User: The target is the bacterial toxin HicA: MKEITEDIAMLQQRIASIKFNELVRICDRWFGNPRINGGSHRVYAMPWPGDPRVNIQQGRGNTAKAYQVKQVIDALSRLEGQHGSA
The starting nanobody, numbered sequentially along its chain, is: QVQLVETGGGLVQAGGSLRLSCVASGGIGRIYTMGWFRQAPGKERDFVAGIGTNGRGIYYQDSVKGRFTISRDNAKNTVYLQMNSLKPEDTAVYYCKATVESEDDPDGEVDVWGRGTLVTVSS

Model: Nothing here is measured in a lab: the structures are predicted, and each effect is judged by a computed interface score.

User: What does R56Q/G57M do in CDR2?

Model: Predicted affinity decreases, so the starting design remains the current lead. Binder Arg56 has a salt bridge to target Glu3 and lies against Arg29 and Trp30, and glutamine gives up nearly all of that. Met57 adds contact with target Phe31, Met46, Pro47 and Leu79, but either change could be responsible for the decline.

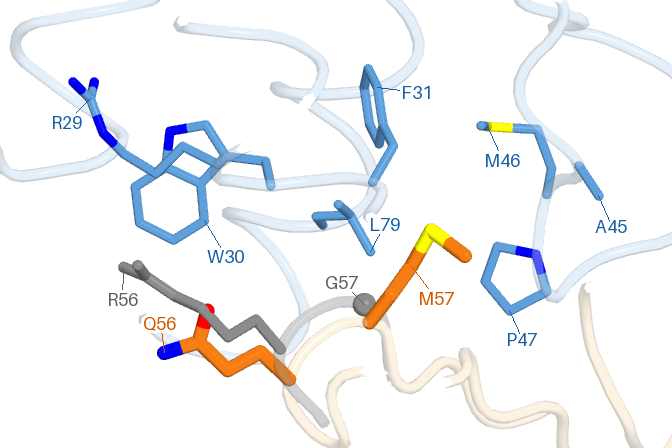
R56Q/G57M near target Arg29, Trp30, Phe31 and Pro47, with old side chains gray, new ones orange and target residues blue. These views use one predicted model apiece and draw its polar contacts as dashes; only those that persist from model to model count as bonds in the text.

User: How about R30E/G52L/R56Y/E109M?

Model: This mutant is superior by the score and becomes the current lead. Where glycine had no steady contact, Leu52 meets the target's hydrophobic Phe31, Met46 and Pro47. Glu30 hydrogen-bonds to target Asn33, Tyr56 rests on Trp30, and Met109 in CDR3 spreads across Arg35, Val43, Tyr44 and Ala45. Covering more nonpolar surface plausibly helps, though no single change can take the credit.

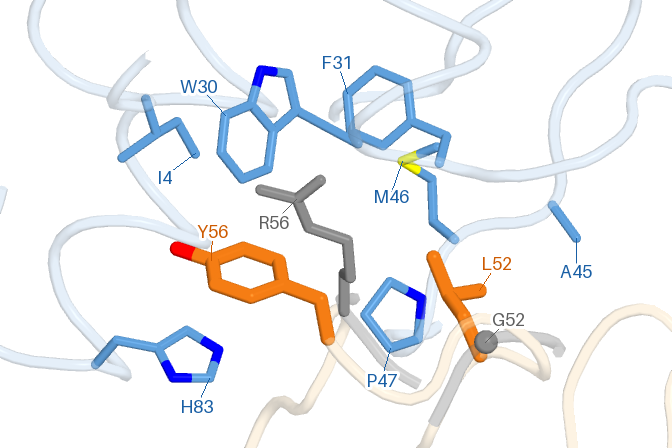
G52L and R56Y beside target Trp30, Phe31, Met46, Pro47 and His83.

User: And E30R/L52G/E103P/M109D on that design?

Model: Predicted affinity decreases sharply. Reverting binder positions 30 and 52 removes the hydrogen bond to target Asn33 and the leucine's hydrophobic contacts. Asp109 trades methionine's broad packing for a salt bridge to target Arg35, while Pro103 makes no lasting contact. Lost packing is a likely cause, but the four changes are entangled.

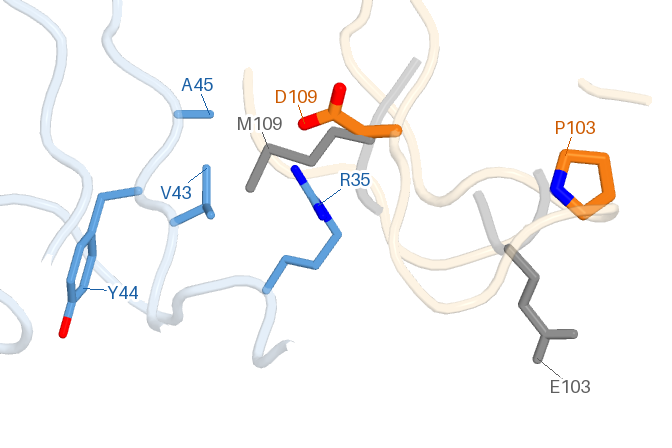
E103P and M109D near target Arg35, Val43, Tyr44 and Ala45.

User: What happens with G50T/D107E?

Model: It is inferior by the score. Binder Thr50 adds a hydrogen bond to the backbone of target Pro47, and Glu107 keeps aspartate's contacts with Asn37, Val43 and Arg53. However, framework Phe37 and Phe47 lose contact with target Pro49 and Trp48, respectively, so the larger side chains may disturb the surrounding fit.

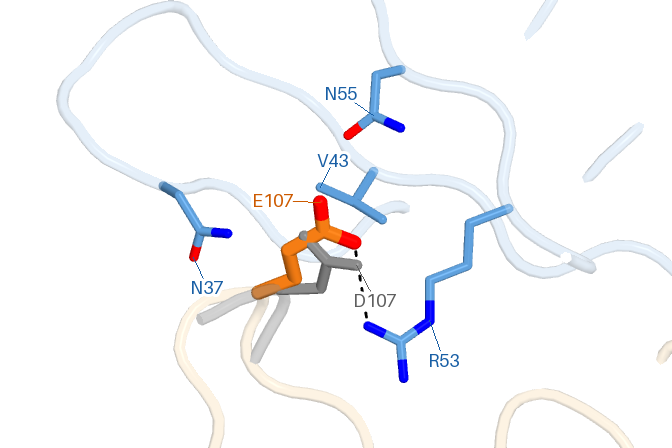
D107E among target Asn37, Val43, Arg53 and Asn55.

User: What about Y56D alone?

Model: Predicted affinity is essentially unchanged, and the current lead keeps Tyr56. Aspartate still touches target Trp30 and exchanges a backbone hydrogen bond with His83 for one with Trp30. Binder Asn54 loses its own bond to Trp30 without an evident net cost. An aromatic ring seems unnecessary at position 56.

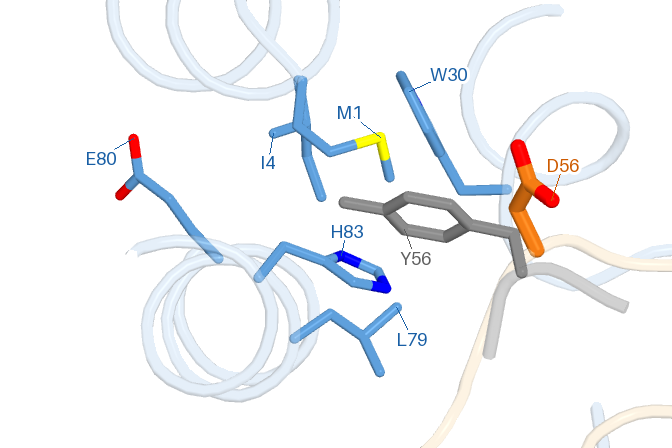
Y56D near target Trp30, Leu79 and His83.

User: What does G57T do?

Model: Predicted affinity increases, making this the current lead. Glycine only grazed target Pro47 and Leu79. Threonine sits against both, as well as Trp30, and hydrogen-bonds to the Trp30 backbone, while binder Tyr56 gains a bond to the backbone of Arg29. A compact side chain with both a methyl and a hydroxyl appears to suit this partly polar spot.

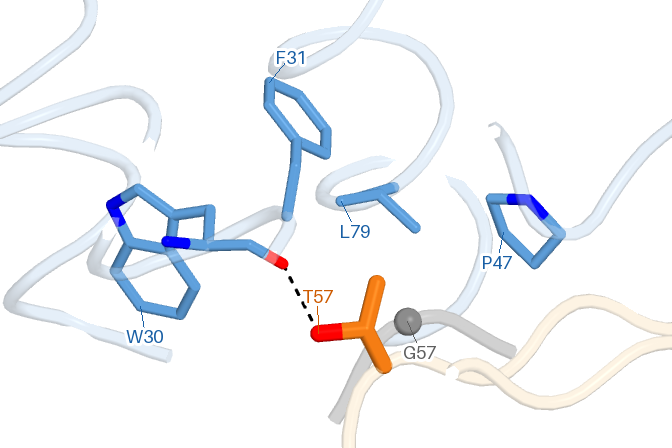
G57T beside target Trp30, Phe31, Pro47 and Leu79.

User: How does Y32N/Y56E compare?

Model: By the score, it is inferior. In CDR1, Tyr32 lay against target Arg35 and Ala45, whereas the smaller asparagine reaches only Ala45. Glu56 loses the bond to the target's Arg29 backbone. Since aspartate was tolerated at 56, losing the Tyr32 ring may matter more, but this pair cannot establish that.

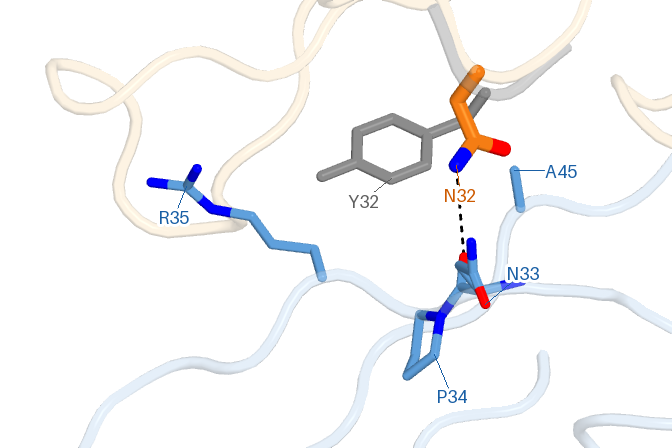
Y32N near target Asn33, Pro34, Arg35 and Ala45.

User: And L52E/E103D?

Model: There is a large decrease in predicted affinity, although binder Asp103 gains a salt bridge to target Arg35. Glu52 still touches target Phe31 and Pro47 but loses Met46, and binder Thr57 and Lys65 also lose contacts. Putting a carboxylate against a hydrophobic patch is the probable cost.

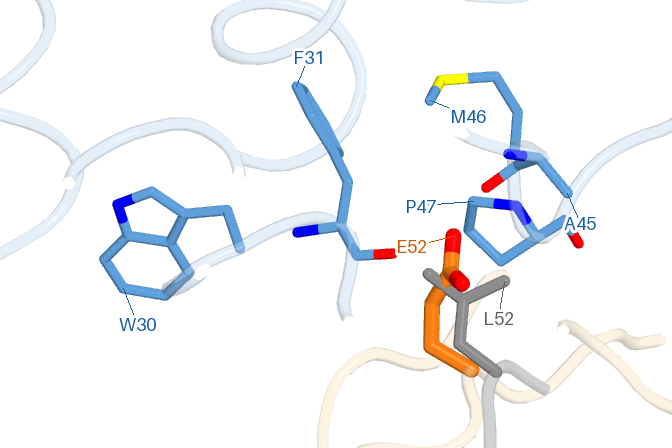
L52E against target Phe31, Met46 and Pro47.

User: What comes of T33V/G50L/D107E/M109A?

Model: This mutant is far inferior by the score, and it is modelled in a different pose. Binder residues that faced target Val43, Ala45 and Pro47 now lie elsewhere: Val33 on Ile15, Leu50 on Gln12 and Gln13, Ala109 on Ala16, and Glu107 in a salt bridge with the target's Lys65. These contacts do not reveal which change unsettles the original arrangement.

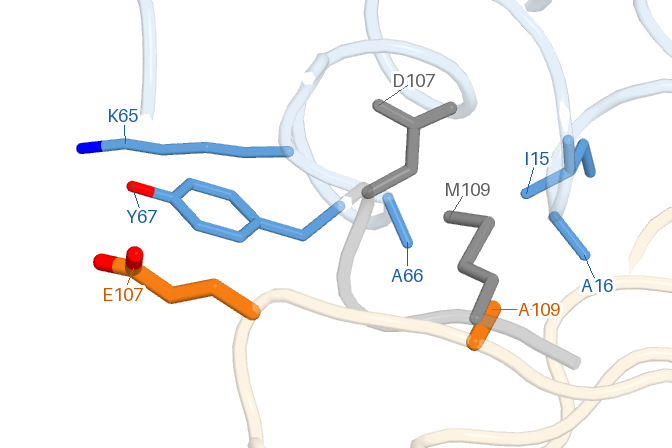
D107E and M109A near target Ile15, Ala16, Lys65 and Ala66, with the old binder laid onto the new pose.

User: What about T33A/E101Q?

Model: It is superior by the score and takes over as the current lead. Binder Ala33 withdraws from target Ala45, which Leu52 now reaches. Gln101 still lies against target Arg35 but lacks glutamate's salt bridge. The smaller residue at 33 may let the leucine settle in, though the contacts do not clearly explain the gain.

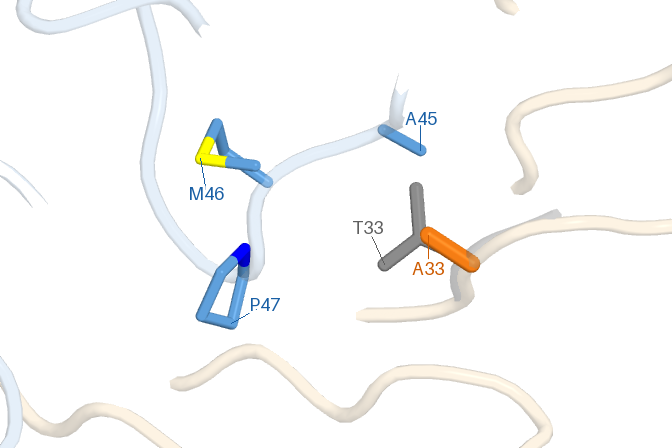
T33A beside target Ala45, Met46 and Pro47.

User: How does E30R/L52G fare on this background?

Model: Predicted affinity decreases steeply. Binder Glu30 was only brushing target Asn33, so arginine has little contact to lose. Gly52, however, gives up target Phe31, Ala45, Met46 and Pro47, and CDR3 rearranges its bonds around Arg35. The missing leucine is the likelier cause.

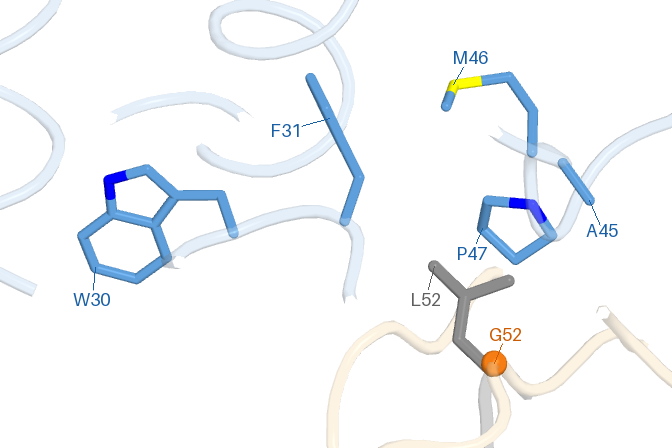
L52G facing target Phe31, Ala45, Met46 and Pro47.

User: What does N54R do?

Model: The mutant is inferior by the score. Binder Asn54 hydrogen-bonds to the backbone of target Trp30, while arginine lies against Asn33 instead. Binder Tyr56 also loses its bond to Arg29, and Thr57 its contact with Pro47, suggesting that the long side chain disturbs how CDR2 sits.

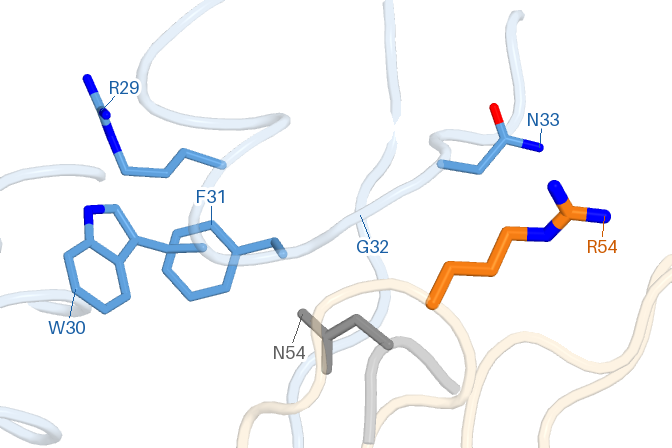
N54R near target Arg29, Trp30, Gly32 and Asn33.

User: And N54F?

Model: Predicted affinity decreases here too. Phenylalanine rests on target Gly32 and Asn33 but cannot replace the hydrogen bond, and the link from binder Tyr56 to Arg29 again disappears. With both a charged and an aromatic replacement costing something, this position seems to favor a small polar residue.

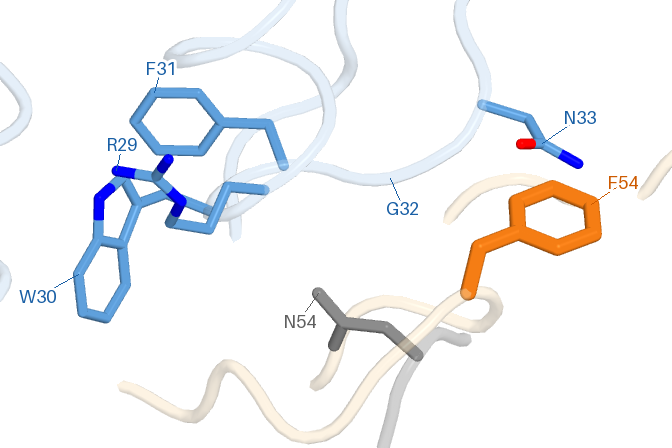
N54F near target Arg29, Trp30, Gly32 and Asn33.

User: What is the effect of Y59R/D107E?

Model: It is greatly inferior by the score. Binder Tyr59 spans target Pro47, Trp48, Arg78 and Gln82. Arginine loses Gln82 and, despite bonding to the Arg78 backbone, brings two positive charges together. Glu107 keeps the salt bridge to target Arg53 but loses Asn37 and Val43. Both repulsion and a looser CDR3 could contribute.

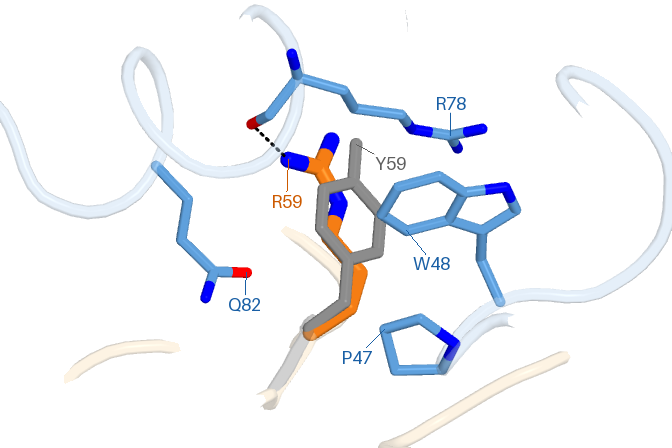
Y59R beside target Pro47, Trp48, Arg78 and Gln82.

User: How about G108E/M109D?

Model: Predicted affinity stays about level, so the current lead stands. Binder Glu108, like glycine, hardly reaches the target. Asp109 gives up target Val43, Tyr44 and Ala45 but forms a salt bridge to Arg35, while binder Glu103 loses its own. Charge pairing and new Asp107 contacts may offset the lost packing.

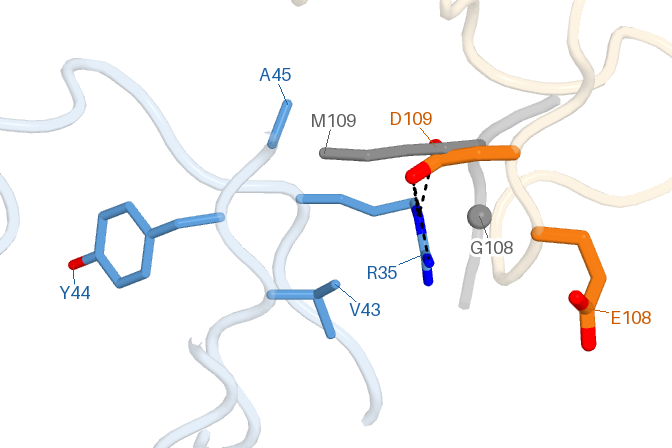
G108E/M109D near target Arg35, Val43, Tyr44 and Ala45.

User: And E103D by itself?

Model: It is equivalent by the score and is not carried forward. Either acid at this binder position forms a salt bridge with target Arg35, so length seems to matter little. This points to Glu52 as the source of the earlier L52E/E103D decline.

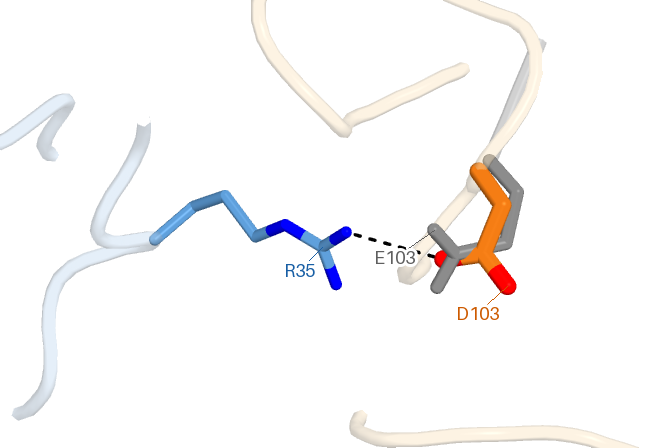
E103D beside target Arg35.

User: What happens with L52S/Y56G/Y59L/D107Q?

Model: Predicted affinity decreases greatly, and the pose shifts. Binder Ser52 loses target Phe31 and Pro47, Gly56 loses Arg29, and Leu59 no longer reaches Arg78. Gln107 bonds to target Asn37, His41 and Asn55 but gives up the Arg53 salt bridge. Framework Phe47 also leaves target Pro47 and Pro49, so the new polar contacts apparently cannot make up for the combined losses.

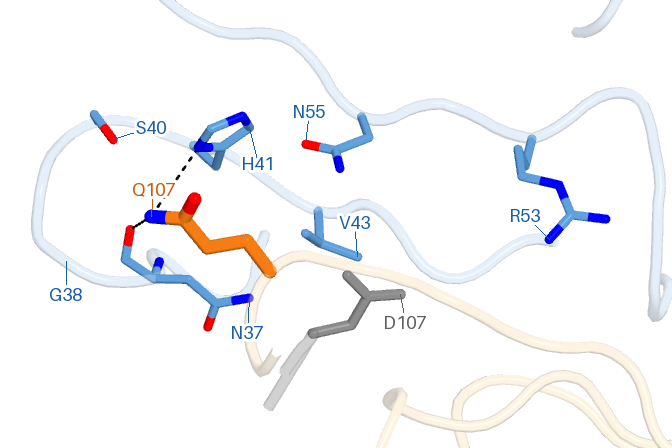
D107Q among target Asn37, His41, Val43, Arg53 and Asn55.

User: What does L52A do alone?

Model: By the score, it is far inferior. Leucine covers target Phe31, Ala45, Met46 and Pro47, whereas alanine only skims Phe31 and Pro47. Binder Asn54 also loses its bond to Trp30. This isolates position 52 and suggests that being nonpolar is not enough: the side chain must be large enough to fill the space.

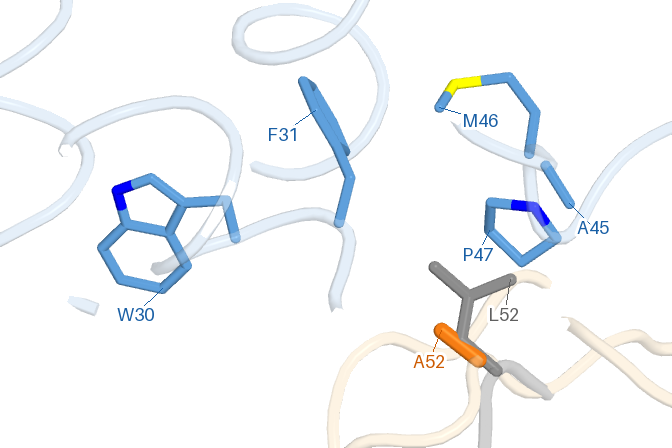
L52A facing target Phe31, Ala45, Met46 and Pro47.

User: And T99N/M109D?

Model: Predicted affinity shows no clear change, and the current lead stays. Binder residue 99 is at the fringe of target Ala45 either way. Asp109 again trades broad packing for a salt bridge to target Arg35, while binder Asp107 gains bonds to Arg35 and Gly38. CDR3 seems able to engage this surface in more than one way.

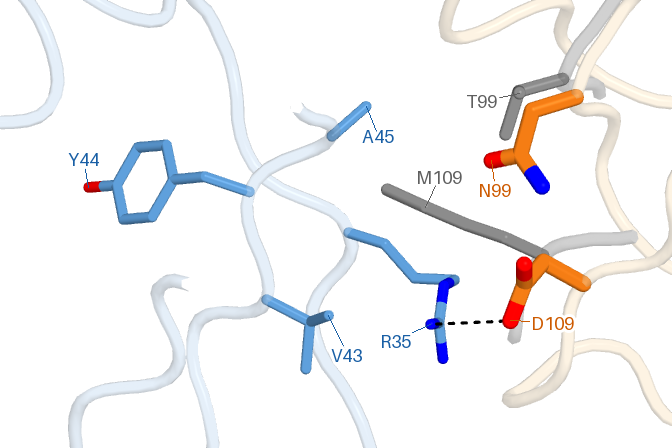
T99N/M109D near target Arg35, Val43, Tyr44 and Ala45.

User: Which design is best overall, and what does this target want?

Model: The best carries R30E/T33A/G52L/R56Y/G57T/E101Q/E109M. It is far superior to the start by the score and has a confidently predicted interface. Its sequence is: QVQLVETGGGLVQAGGSLRLSCVASGGIGEIYAMGWFRQAPGKERDFVAGILTNGYTIYYQDSVKGRFTISRDNAKNTVYLQMNSLKPEDTAVYYCKATVQSEDDPDGMVDVWGRGTLVTVSS

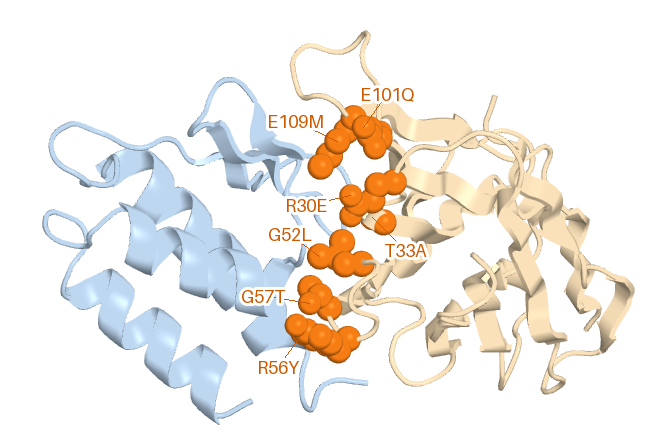
The final complex, with the target pale blue, the binder pale orange and side chains that differ from the start as orange spheres.

The predictions favor a binder built around CDR2. The clearest preference is a sizeable hydrophobic side chain, leucine, at 52, covering target Phe31 and Ala45 through Pro47. Thr57 and Asn54 supply compact hydrogen-bonding groups for the target's Trp30 backbone. Binder Tyr59 and framework Phe37 and Phe47 extend the packing across target Pro47 through Pro49, though their individual contributions are untested.

Around target Arg35, the favored design uses Tyr32, Gln101 and an acid at 103, while Asp107 pairs with target Arg53. Binder position 109 accepts methionine or, in two paired mutants, aspartate, and position 56 tolerates tyrosine or aspartate.

The predictions argue against small or charged residues at binder position 52 and bulky ones at 54. More tentatively, since these changes only come in combinations, they also disfavor enlarging Gly50, replacing Asp107, or placing a positive charge at 59 beside target Arg78.